# Mutating a minibinder against a Staphylothermus marinus BFN domain

The starting design is a 63-residue minibinder that lays a strand and two helices against its target, a BFN domain-containing protein from Staphylothermus marinus. All structures and binding effects here are computed predictions and may be mistaken.

Target sequence: MTEMSGELLLVKKIYGELVEQTIWFKNSTIPVVEARIKCLLENDELFQLDNVHPEVVFMLKKIDGEEIDDDRESIVDVIFSLEIVKDIMRHYLKRVIIDKFDHETRLYSAIAEFGNSSIEIRRTMIPSHAILLARLLEKPIYVRRELVMMQNRFYRGRK

Starting design: SVRETVKIDLDALTKDQFIRVIRAFDGYYHGDEDNDLVQAFREHAEPVARRLGVDLDDIGVFQ

The two are predicted to dock like this:
Amino acid sequence: MTEMSGELLLVKKIYGELVEQTIWFKNSTIPVVEARIKCLLENDELFQLDNVHPEVVFMLKKIDGEEIDDDRESIVDVIFSLEIVKDIMRHYLKRVIIDKFDHETRLYSAIAEFGNSSIEIRRTMIPSHAILLARLLEKPIYVRRELVMMQNRFYRGRK
Amino acid sequence: SVRETVKIDLDALTKDQFIRVIRAFDGYYHGDEDNDLVQAFREHAEPVARRLGVDLDDIGVFQ
């Protein structure tokens, strides 16, 4: 058996979506809209992030060329309109990895890897924010294979 | 096309499902604490969390 721990799967496509939910509790209902991100992986499997911030989904859609009838800019838009900031970040960001799952909080974490041939700097990030950063800077996004297997086993067993 | 709504029974959720649902609720209604329906939901969610062994403060909801 080879050491497959730490194997990474490349994300080849990102889908942002809004899901309408109706939660029933006793004699009442309450509507909730949840933003989700689906990652299509290089092996054609899916990895999903639930309960992401809706603004991230909207920004991903804008990056994908969807027309938004809203001329207001987000803070990310303003920061990356400074071309020197964008160029510096693009030079140093290497990749983003959805890396860990905390079983107590049920939250995923991502790592943004910055550096050059001499140094490596790693920042722990909220996965949806890391995905957005990588998409804006046109850098690769990976998911650790064990997280994909864990998520697939979780959903399959719950059918 | 017709938009389909996912129906969720709060009392039928597993621990993992409850955490995901309650986080989605909390994020969606952020800033709407004066809403009577939101408060009613919070009141009903507390005993469900207790039954499932979920500490709402630990998962950062209803702050």

Binder Val6, Ile8 and Leu10 pair through their backbones with the target strand from Glu20 to Trp24. The first helix crosses target Val32 and Glu34 and forms salt bridges to target Asp50 and Arg106. The second covers a hydrophobic patch made of target Ile23, Phe25 and Ile30.

Each variant mutates the binder and is compared with the working design, the best so far.

## Arg20His/Gly27Ile

Predicted binding is improved. In the first helix, Arg20 forms a salt bridge with target Asp50. His20 gives this up but packs against target Glu34 and Asp50 and hydrogen-bonds to Glu34 and, through its backbone, Asn51. Gly27 has no lasting contact, whereas Ile27 reaches target Asn51 and His53. A closer fit probably outweighs the lost charge pair, though neither mutation is tested alone. Both enter the working design.

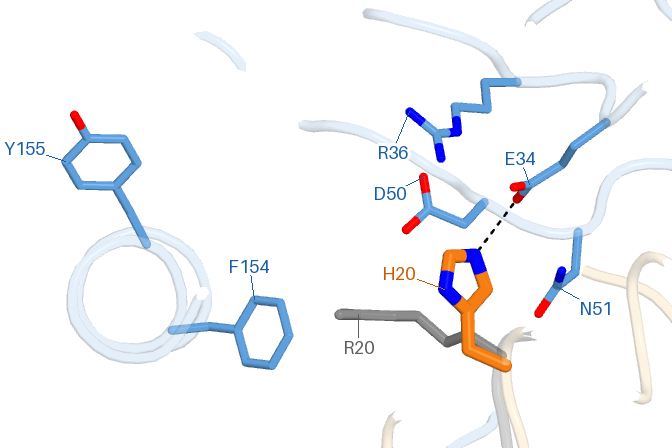
Arg20His near target Glu34, Asp50 and Asn51, with the old side chain gray, the new one orange and target residues blue. Each close-up shows one of several predicted models, with close polar atoms joined by dashes; the discussion ignores those that don't recur across predictions.

## Phe41Lys/His44Lys

This pair sharply reduces predicted binding. From the second helix, Phe41 covers target Ile23, Phe25 and Ile30, but Lys41 only grazes Ile30. Lys44 keeps the histidine's contact with target Phe25 and loses that with Lys26. Charged, flexible side chains are probably poor substitutes for rings on this greasy surface.

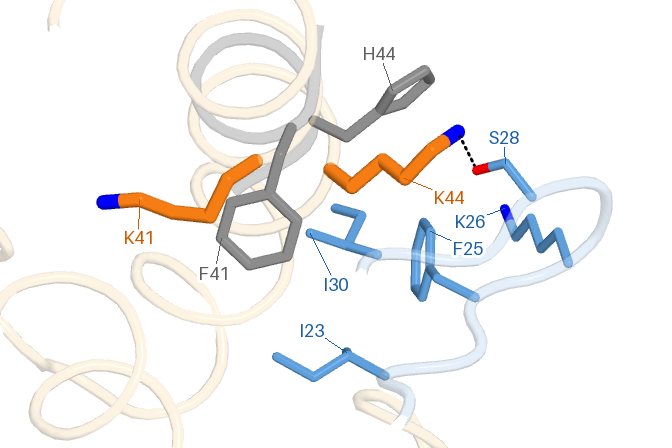
Phe41Lys/His44Lys beside target Ile23, Phe25, Lys26 and Ile30.

## Val38Ile/Phe62Tyr

Predicted binding is essentially unchanged. Either residue at position 38 merely brushes target Ile30. In the binder's tail, Tyr62 keeps the phenylalanine's packing on target His53, adds Ile126 and His129, and hydrogen-bonds to His129. The extra contacts bring no evident gain, and the working design stands.

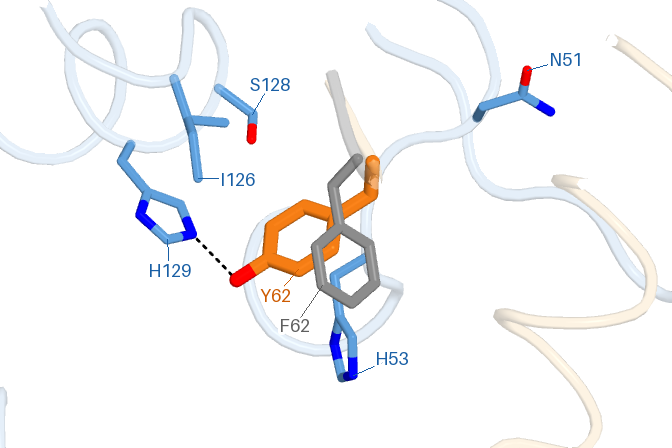
Phe62Tyr with target His53, Ile126 and His129.

## His20Phe/Arg23Ser/Phe25Leu

Predicted binding is greatly reduced, and the variant cannot be placed reliably on the target. Phenylalanine cannot reproduce the His20 side-chain hydrogen bond to target Glu34. Serine is probably too short to replace Arg23, which bonds to the backbone of target Thr105 and Arg106. Leucine also alters the side chain resting on target Ile30 and Val32, so the cause remains open.

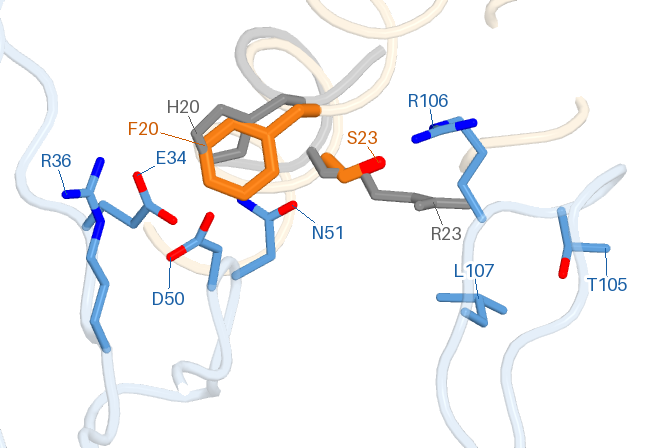
His20Phe/Arg23Ser laid onto the earlier pose, near target Glu34, Asp50, Asn51 and Thr105.

## Val21Ile/Phe41Ile/Gln63Met

Here predicted binding is much reduced, with no dependable binding position. Val21 and Phe41 both touch target Ile23, and isoleucines may fit that shared surface poorly. Methionine lacks the amide of the terminal Gln63, a residue that hydrogen-bonds to target Asn51, Arg106, Tyr108 and Ser128. Any of the three could be responsible.

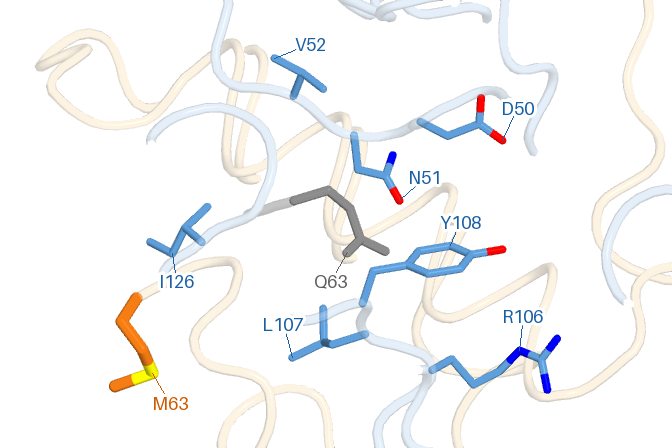
Gln63Met laid onto the earlier pose, among target Asn51, Arg106 and Tyr108.

## Phe25Gln/Phe62Leu

The result is heavily reduced predicted binding and no trustworthy model of the complex. Glutamine puts a polar group where binder Phe25 meets target Ile30 and Val32, which is plausibly costly. Leu62 simultaneously removes the ring lying on target His53, so the two effects cannot be separated.

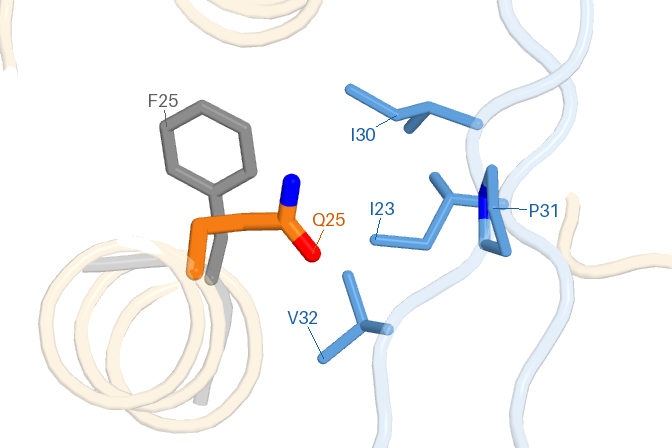
Phe25Gln laid onto the earlier pose, beside target Ile30 and Val32.

## Ala24Thr/Phe62Gly/Gln63Asn

With these three, predicted binding is improved. Thr24 retains alanine's contact with target Glu34, adds packing on Val32 and hydrogen-bonds to Asn51, suiting a partly polar surface. Gly62 gives up the packing on target His53.

The shorter Asn63 keeps hydrogen bonds to target Asn51, Tyr108 and Ser128, trades one to the Arg106 backbone for one to the Asp50 backbone, and packs on Leu49. Glycine's flexibility may help the tail settle, but individual contributions are unresolved. All three join the working design.

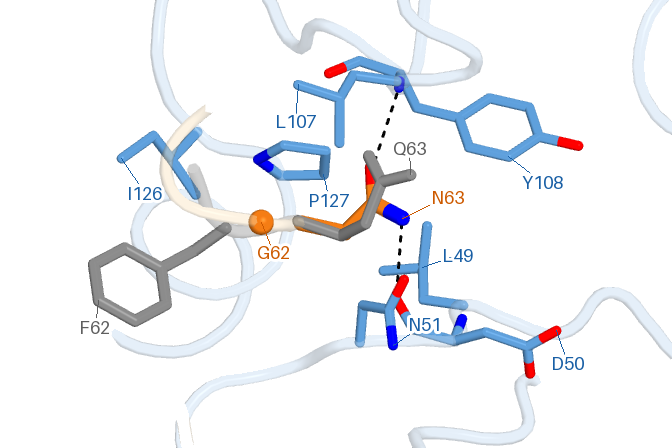
Phe62Gly/Gln63Asn near target Leu49, Asp50, Asn51 and Tyr108.

## Lys7Pro/Ile8Val

Predicted binding is reduced. Pro7 packs on target Trp24 as lysine does. Ile8, however, packs on target Gln21 and Ile23 and pairs with the backbone of Thr22 and Trp24, while Val8 only skims Trp24. Binder Val6 also loses its bond to target Glu20, suggesting that the strand pairing loosens.

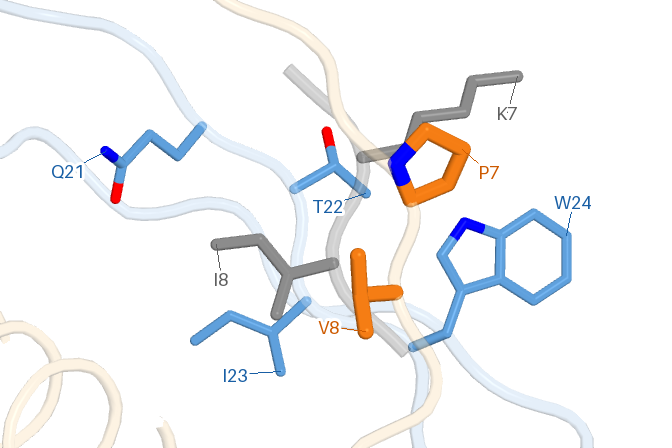
Lys7Pro/Ile8Val along target Gln21, Thr22, Ile23 and Trp24.

## Val2Ile/Arg3Lys

These mutations leave predicted binding about the same. Neither original residue, near the binder's N-terminus, holds a steady contact. Ile2 makes none either, and Lys3 only brushes target Glu20, so the chemistry here seems to matter little.

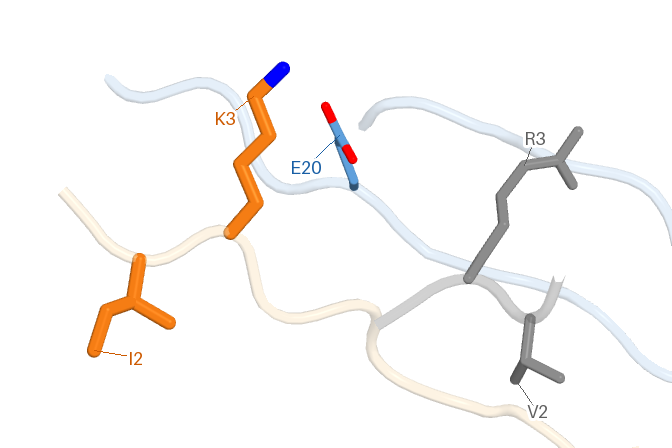
Val2Ile/Arg3Lys near target Glu20, with the old binder laid onto the new pose.

## Asp11Ala/Tyr28Lys

A large reduction in predicted binding follows. Tyr28, on the first helix, covers target Val32 and Val33, whereas lysine reaches only Val32. Ala11 loses the aspartate's faint contact with target Lys26. The strand pairing also changes, with binder Val6 and Leu10 losing backbone bonds, so the damage may extend beyond the missing ring.

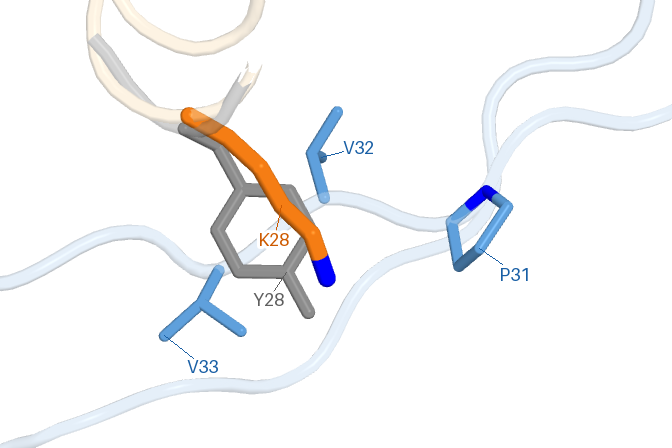
Tyr28Lys beside target Pro31, Val32 and Val33.

## Arg3Lys/Val61Pro

Predicted binding is effectively unchanged. Lys3 now forms a salt bridge with target Glu20, while Pro61 loses the valine's backbone hydrogen bond to target His53. The two may cancel, or both may be minor. Neither is kept.

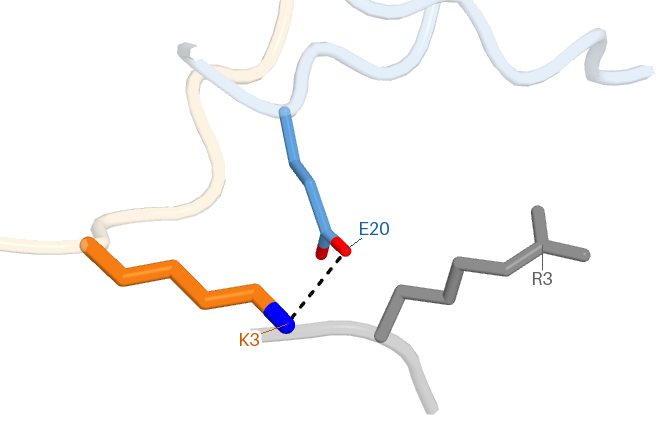
Arg3Lys near target Glu20, with the old binder laid onto the new pose.

## Val2Ile/Arg3Lys/Leu37Gln

The variant shows no appreciable change in predicted binding. Ile2 and Lys3 make no lasting contact. In the second helix, Gln37 preserves leucine's packing on target Ile30 and adds a hydrogen bond to the backbone of target Thr29. This position seems to accept a polar group that has a partner, though without benefit.

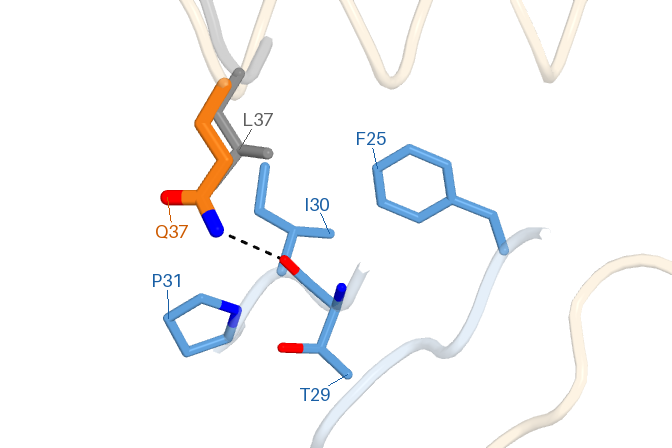
Leu37Gln with target Thr29 and Ile30.

## Lys7Pro/Phe25Val/Leu37Gln

Predicted binding stays roughly level. Pro7 still lies on target Trp24, and Gln37 again bonds to the target Thr29 backbone. Val25 keeps target Val32 but loses Ile30, so a ring is evidently dispensable here in this combination.

Binder Val6 loses its strand pairing, while binder Val2 pairs with target Leu18 and Glu20, perhaps compensating. The tolerance of Pro7 points toward Ile8Val as the earlier problem, without proving it. The working design is retained.

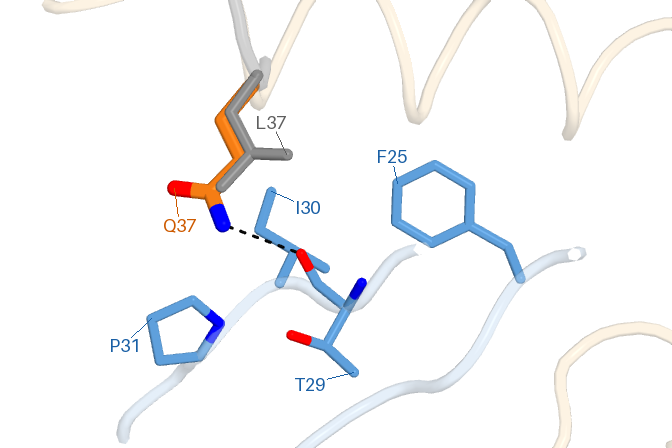
Leu37Gln near target Phe25, Thr29 and Ile30.

## His20Lys/Val38Ile/Asn63Gln

Predicted binding is strongly reduced, and the binder shifts on the target. Lys20 holds none of the histidine's contacts with target Glu34, Asp50 and Asn51, despite its complementary charge. Gln63 loses the asparagine's hydrogen bonds, and Ile38 no longer brushes target Ile30. Since earlier variants tolerate both Gln63 and Ile38, His20Lys is the likeliest cause, although the context now differs.

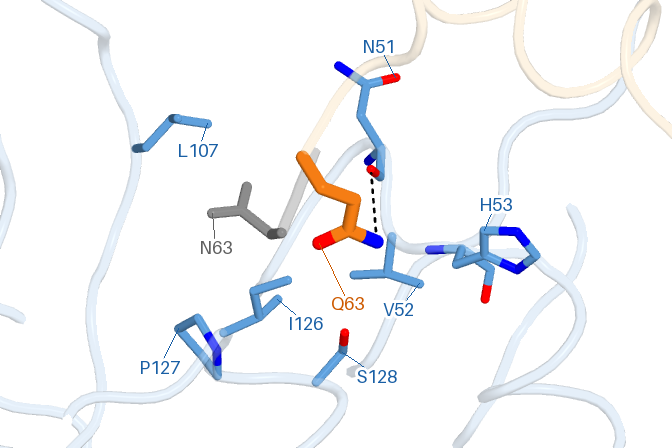
Asn63Gln near target Asn51, Leu107 and Ser128.

## Leu10Ile/Tyr28Ile

This combination reduces predicted binding. Ile10 preserves packing on target Ile23 and Phe25 and the backbone bond to Trp24, and Ile28 still meets target Val32 and Val33. Binder Tyr29 loses its packing on target Pro31. The branched side chains may fit less closely, but the contacts offer little explanation.

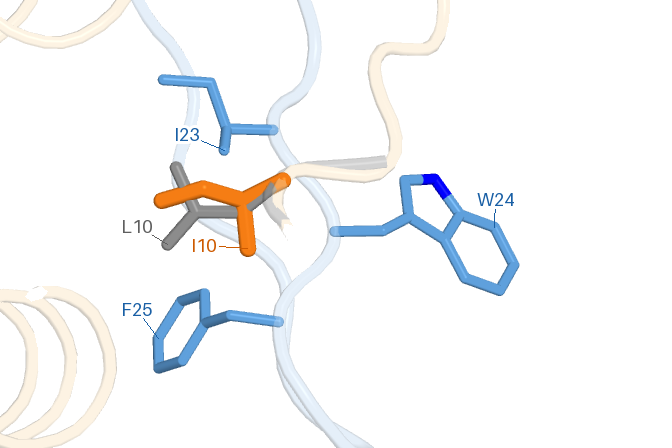
Leu10Ile beside target Ile23, Trp24 and Phe25.

## Arg3Gln/Asp11Gly

Predicted binding is reduced. Gln3 gains a glancing contact with target Glu20, and Gly11 loses one with target Lys26. Such small changes do not explain the result, though glycine might loosen the loop after the binder's strand.

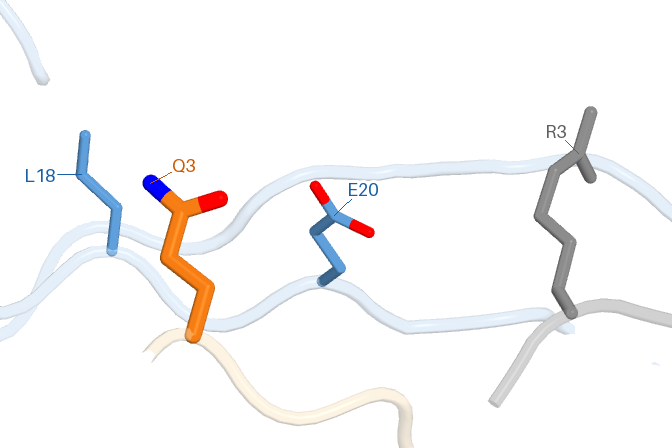
Arg3Gln near target Leu18 and Glu20, with the old binder laid onto the new pose.

## The final design and what the target favors

The best design carries Arg20His/Ala24Thr/Gly27Ile/Phe62Gly/Gln63Asn. Its modelled interface is confident, and its predicted binding is greatly improved over the start.

Final design: SVRETVKIDLDALTKDQFIHVIRTFDIYYHGDEDNDLVQAFREHAEPVARRLGVDLDDIGVGN

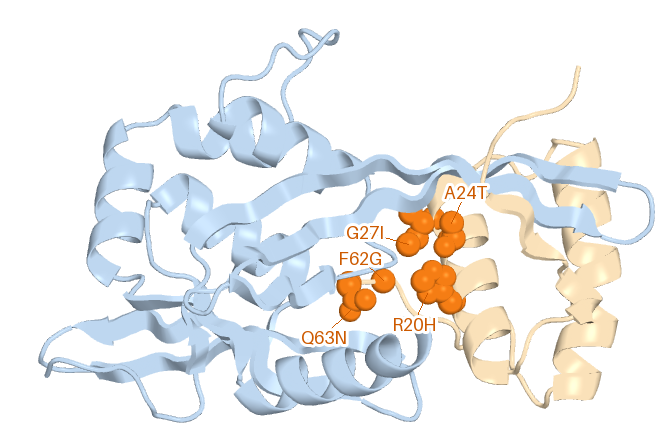
The final complex, with the target pale blue, the binder pale orange and the mutated side chains as orange spheres.

Because every variant combines mutations, preferences at single positions are inferences. The predictions favor a binder strand that pairs with target Glu20 to Trp24, with Ile8 and Leu10 packing alongside. They also favor nonpolar cover for target Ile23, Phe25, Ile30 and Val32, supplied by binder Phe41, Tyr28 and a hydrophobic residue at position 25.

Around target Glu34, Asp50 and Asn51, shape and hydrogen bonding appear to count for more than charge. The favored binder residues are His20 and Thr24, with Ile27 packing nearby and Arg23 reaching the target Thr105 backbone. A tail ending in Gly62 and Asn63 adds hydrogen bonds to target Asp50, Asn51, Tyr108 and Ser128.

The predictions argue against lysine or glutamine at binder positions central to the hydrophobic surface, against shortening Ile8, and against replacing His20 or Asp11. Binder positions 2, 37 and 38 accept the mutations tried but offer no predicted gain.